The starting design is an antibody Fv modelled against a TerB family tellurite resistance protein from Cryomorphaceae, possibly a single domain of it. Every structure and binding verdict here comes from computation, not from experiment.

Target: MIEIKKAFQKLTEDELNQLLDTPVWMALLAAHVGDGKVSEDERAEAVKLAHLRTFTSQKSLREFYALVDQRFETRFDLLLKRVPKKHEDSVVFIEAQVKRGHALLLKVDPDLAIDMEDSLESFYKHVFNADKSFFQYFALPIFSARLDKHSKYDFDEGGD

Starting design: VH: EVKLEESGAELVRPGASVTLSCAASGYTFTRHEMHWVKQPPVGGLEWIGTLNPRKGRTAYNQNFKGRATLTADKSSSTAYMELRSLTSEDSAVYYCTRYSYRFSSGNPSDVLDYWGQGTSVTVSS VL: DIQMTQSPSSLSASLGGKVTITCQSSQDVAGFLGWYQHKPGKGPRLLIHYGTSLQPDIPSRFSGSGSGRDYSFSISNLEPEDTATYYCLQLLSLPYTFGAGTKLELK

Residues are numbered sequentially along each chain, not by an antibody scheme. Binder residues are marked heavy or light, and all others belong to the target. The light chain lies along the helical stretch from E88 to R100, with light F32 and light L92 against A96 and K99. CDR-H3 covers R100 to K107 and pairs heavy D110 with K99, while CDR-H2 presents three positive side chains to the acidic E117, D118 and E121. Each step is compared with the parent sequence, the best design so far.

The first step is heavy R57E, in CDR-H2, where the arginine rests against E121 and forms a salt bridge with it. Predicted affinity rises, and the substitution is kept. The pose shifts and the glutamate pairs with K125, which apparently outweighs having the like charge of E121 nearby.

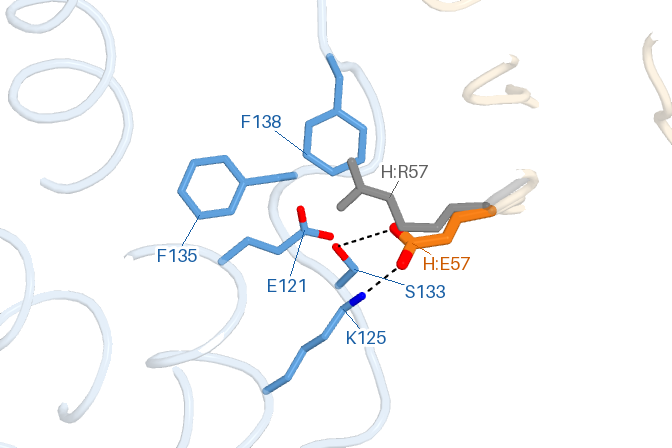
Heavy R57E near E121 and K125, with the old side chain gray, the new one orange and target residues blue. Throughout, dashed lines are the polar contacts of just the one model drawn; a bond that most other predictions lack is treated as absent in the text.

Heavy K55R changes a lysine in the same loop that bridges to both D118 and E121. The variant is predicted to bind far worse. The model cannot place it reliably, so there are no new contacts to read. Since the charge is unchanged, the broader tip of arginine may fit poorly between the two acids.

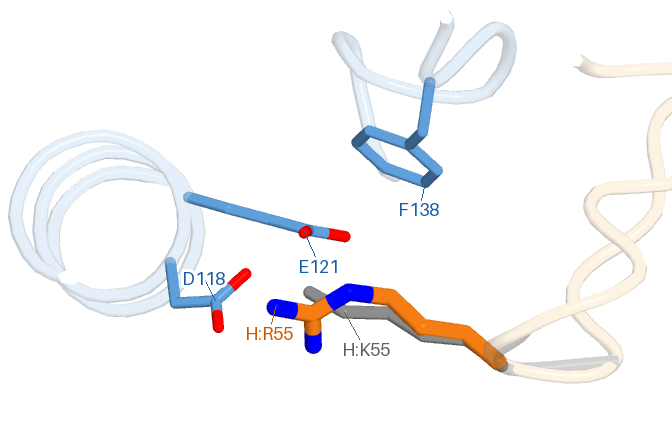
Heavy K55R with D118, E121 and F138.

Heavy E33Q replaces a CDR-H1 glutamate that has no consistent contact with the target. This is predicted to be beneficial and joins the parent sequence. The glutamine lies against F135 and I142 and hydrogen-bonds to the L140 backbone. As the pose shifts, heavy T50 and heavy N52 also reach F135, although the K125 salt bridge and the contacts of heavy Y101 with H102 disappear. A neutral amide probably suits this hydrophobic patch better than a charge does.

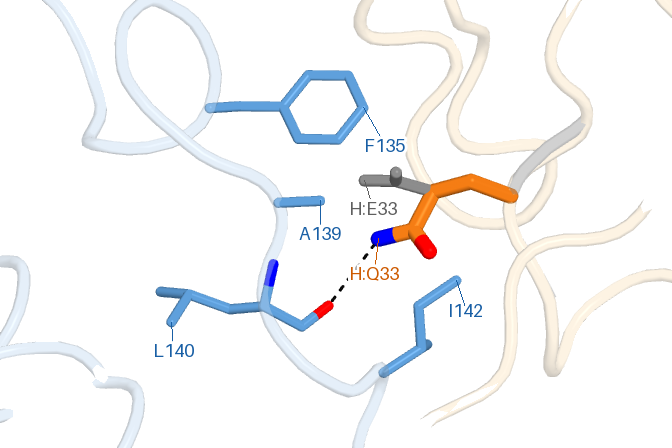
Heavy E33Q with F135, L140 and I142.

In CDR-L1, light D28T alters a residue that only grazes V92. Predicted affinity falls sharply. Threonine makes equally little contact, but the pose moves: the heavy chain gains salt bridges to D118 and K125 while losing contacts with Q136, A139 and I142. Nothing at the substituted site explains so large a drop.

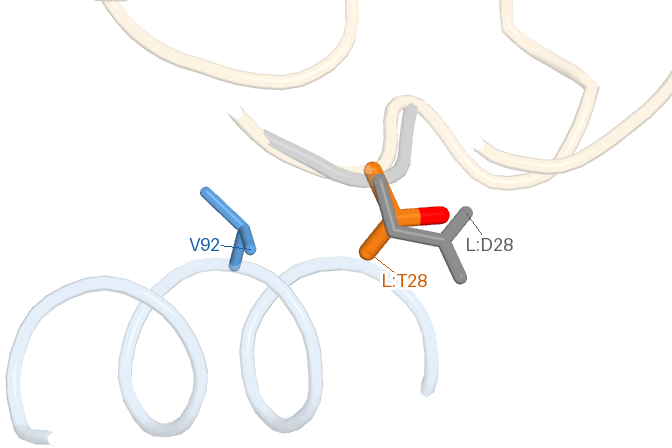
Light D28T beside V92.

The next step combines heavy R31Y/Y99S with light F32Y. In the parent sequence, heavy R31 touches S144, heavy Y99 lies on A139 and L140, and light F32 covers A96 and K99. By the model, the combination is much less likely to bind. No dependable pose emerges, and the blame cannot be assigned to any one substitution.

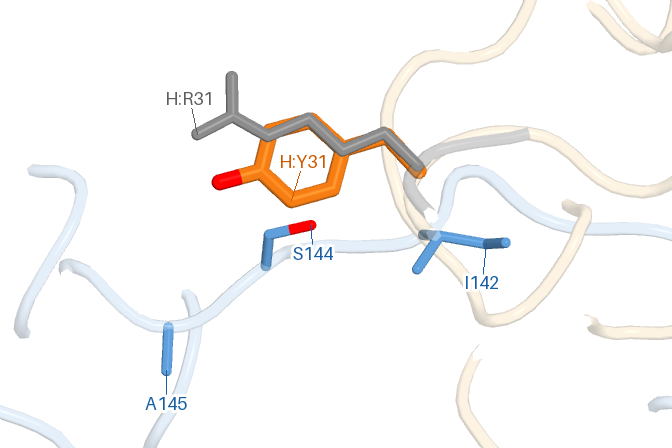
Heavy R31Y with I142, S144 and A145.

Light L92Y enlarges a CDR-L3 leucine that sits against V92, A96 and K99, with a backbone hydrogen bond to K99. It is predicted to be strongly deleterious. The complex is too uncertain to interpret, though a rigid ring could be hard to fit against this helix.

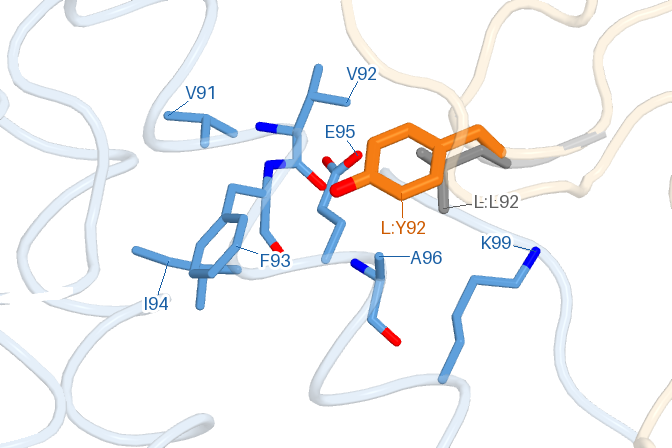
Light L92Y with V92, E95, A96 and K99.

Light L92M puts a flexible, unbranched side chain on the same three residues. The result is a much poorer predicted binder. Methionine keeps the leucine's contacts and adds E95, while light I2 loses V92. These small differences hardly account for the drop, but leucine's branched shape may matter.

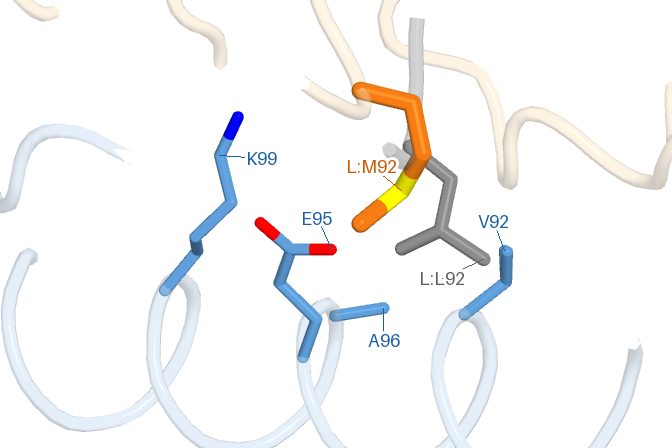
Light L92M with V92, E95, A96 and K99.

Light L92F offers that helical surface a ring without a hydroxyl. Predicted affinity again falls steeply, and the model settles on no clear pose. Tyrosine's hydroxyl is therefore unlikely to have been the only problem.

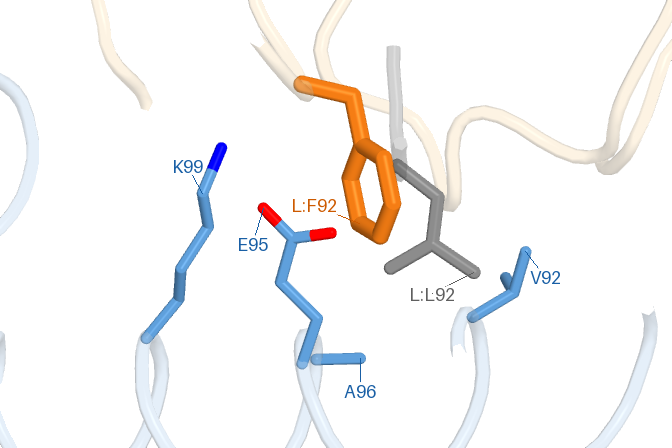
Light L92F with V92, E95, A96 and K99.

In CDR-H3, heavy F103W enlarges a ring that now rests on K107. The substitution is predicted to be neutral and is not kept. Tryptophan reaches L106 as well, and heavy R31 gains a salt bridge to D148. The site seems to have room for a larger ring without rewarding it.

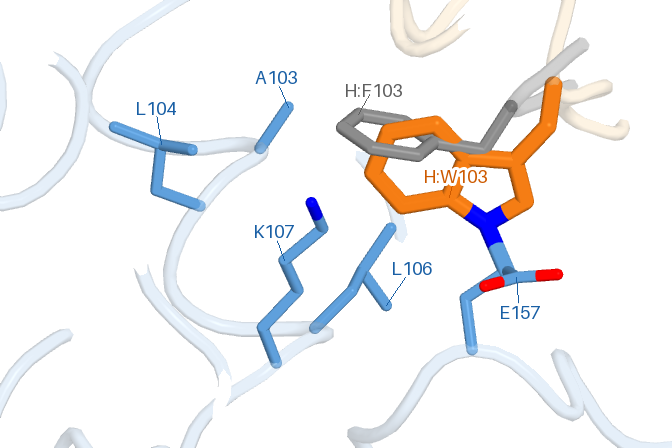
Heavy F103W with L106, K107 and neighbouring residues.

Heavy E57L removes a glutamate that, in the current pose, touches F135 and lies close to the negative E121. This variant is predicted to bind much worse, and its placement is uncertain. Leucine looks suited to F135, but with charged E121 and K125 nearby, the position probably needs a polar side chain.

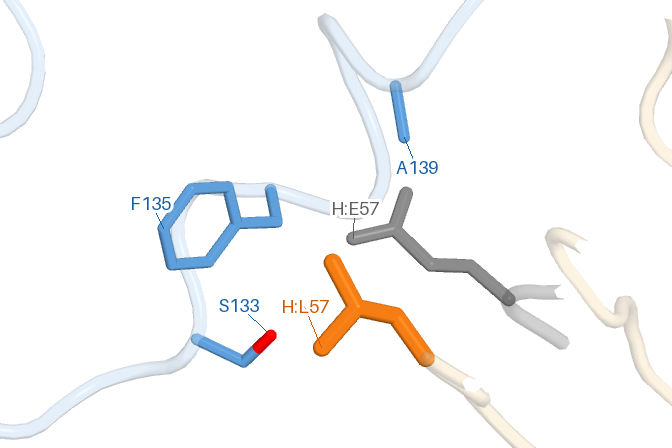
Heavy E57L with S133, F135 and A139.

Heavy D110N changes the CDR-H3 aspartate that pairs with K99. The model makes binding far less likely and yields no trustworthy pose. Asparagine is nearly the same size but uncharged, which suggests that the salt bridge is important.

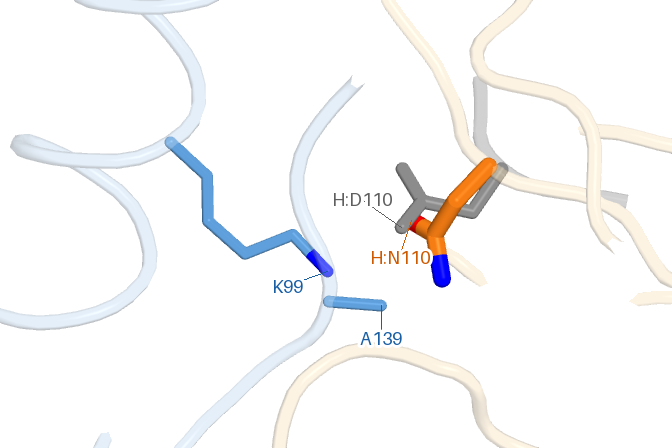
Heavy D110N with K99 and A139.

Another step joins heavy Y99H to light Q27L/Q55E. Beforehand, heavy Y99 contacts A139 and L140, light Q27 lies on D89 and V92, and light Q55 has no regular partner. The combination is a better predicted binder and becomes the parent sequence. The histidine only brushes F143, the leucine sits against E88 and V92, and light E55 stays clear of the target. In the shifted pose, heavy R54 bridges to D118 and heavy E57 to K125, while heavy R31 leaves S144 and heavy N52 leaves F135 and I142. Leucine on V92 is a plausible hydrophobic match, but no substitution can be credited alone.

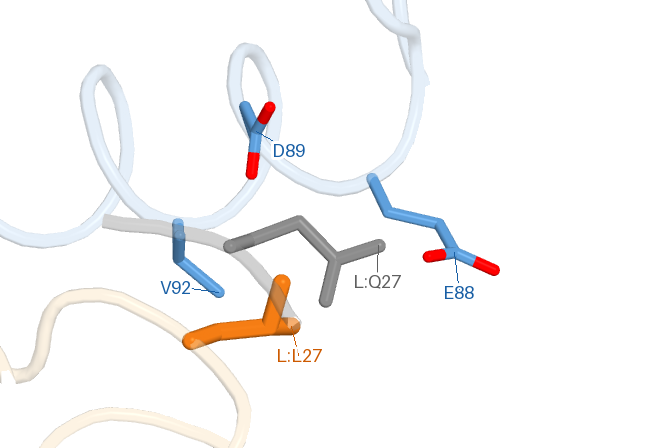
Light Q27L with E88, D89 and V92.

Light L92F is now tested on the new parent sequence, where the leucine touches V92, E95 and A96. It is predicted to be strongly deleterious here too. The ring contacts those residues and K99, but the Fv adopts a different pose, perhaps because the ring does not fit the previous one.

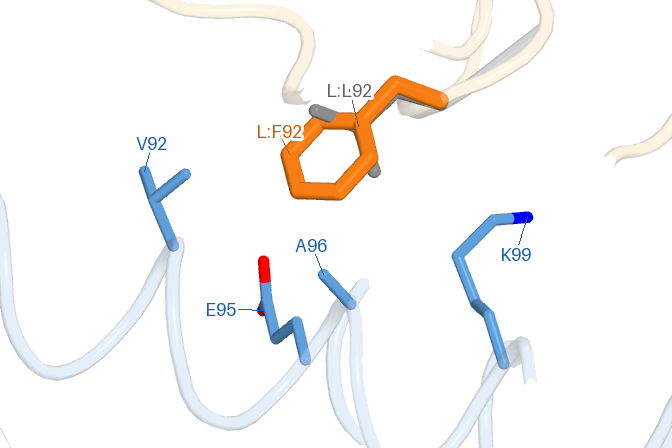
Light L92F against V92, E95, A96 and K99.

Heavy G26S/R31K is then combined with light L92G. Heavy G26 has no stable contact, heavy R31 rests on F155, and light L92 lies on V92, E95 and A96. Predicted affinity falls a long way. The pose shifts, with the serine still out of contact, the lysine on I142 and the glycine scarcely reaching E95 and K99. Losing the leucine is a likely cause, given the other results there, though this step does not isolate it.

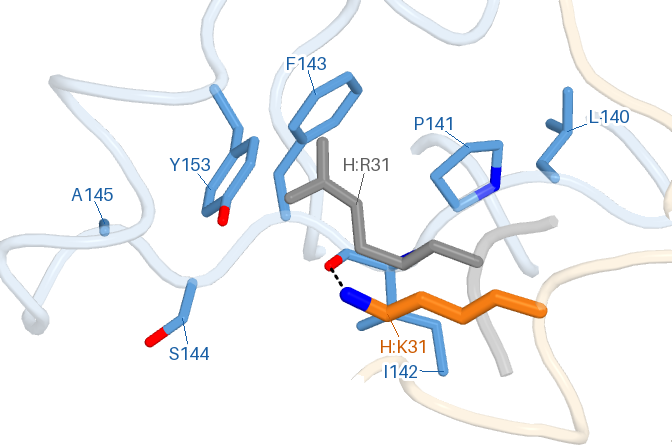
Heavy R31K with I142 and the surrounding target residues.

Light L27M replaces the CDR-L1 leucine that contacts E88 and V92. It is predicted to bind worse, and the leucine stays. Methionine touches the same pair, and light L92 picks up K99 as the pose shifts. The contacts give no clear reason, although the more flexible side chain may cost more to hold in place.

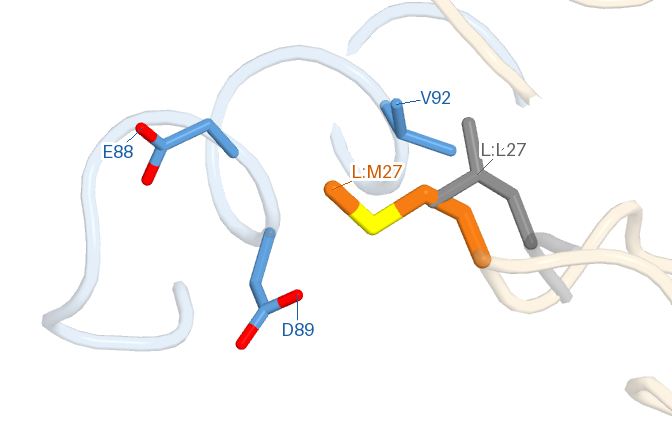
Light L27M with E88, D89 and V92.

Heavy R31Y, on its own, replaces the arginine resting on F155. Predicted affinity is essentially unchanged, so the parent sequence stands. Tyrosine settles on L147 in a shifted pose, apparently trading one contact for another. This hints that heavy Y99S or light F32Y caused the earlier triple's decline, although the parent sequence was different then.

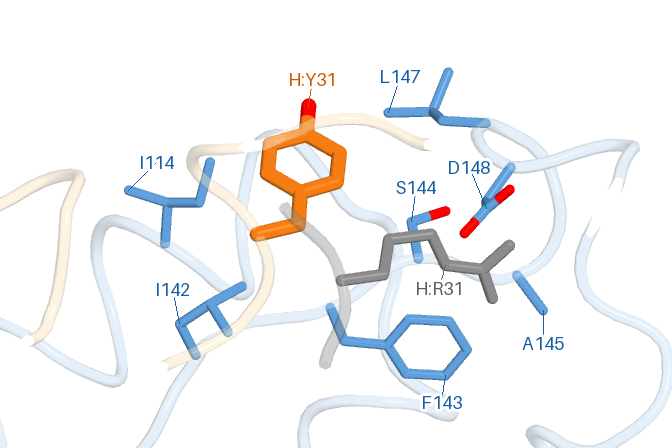
Heavy R31Y with I142, L147 and D148.

The best design overall carries heavy E33Q/R57E/Y99H and light Q27L/Q55E. It is predicted to bind far better than the starting design, and its interface is modelled with confidence.

Final design: VH: EVKLEESGAELVRPGASVTLSCAASGYTFTRHQMHWVKQPPVGGLEWIGTLNPRKGETAYNQNFKGRATLTADKSSSTAYMELRSLTSEDSAVYYCTRHSYRFSSGNPSDVLDYWGQGTSVTVSS VL: DIQMTQSPSSLSASLGGKVTITCQSSLDVAGFLGWYQHKPGKGPRLLIHYGTSLEPDIPSRFSGSGSGRDYSFSISNLEPEDTATYYCLQLLSLPYTFGAGTKLELK

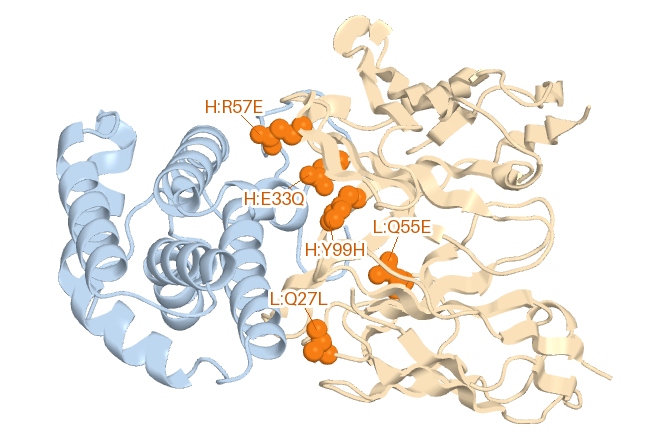
The final complex, with the target pale blue, the binder pale orange and side chains that differ from the start as orange spheres.

For this target, the predictions favor a close fit along the helical stretch from E88 to K107. Leucine is preferred at light 92, against V92, E95 and A96, and does better than methionine at light 27. Light F32 covers A96 and K99, heavy Y101 hydrogen-bonds to H102, and heavy 103 accepts either phenylalanine or tryptophan beside L106 and K107.

The model also favors specific charge pairs: aspartate at heavy 110 for K99, lysine at heavy 55 for D118 and E121, and glutamate at heavy 57 for K125, with heavy R54 engaging E117 and D118. At heavy 33 it prefers neutral glutamine to glutamate, although the glutamine's hydrophobic neighbours are not among the main contacts of the final pose. Heavy 31 tolerates arginine or tyrosine. The changes to avoid, by these predictions, are rings or methionine at light 92, leucine at heavy 57, loss of the charge at heavy 110, and the seemingly mild heavy K55R and light D28T.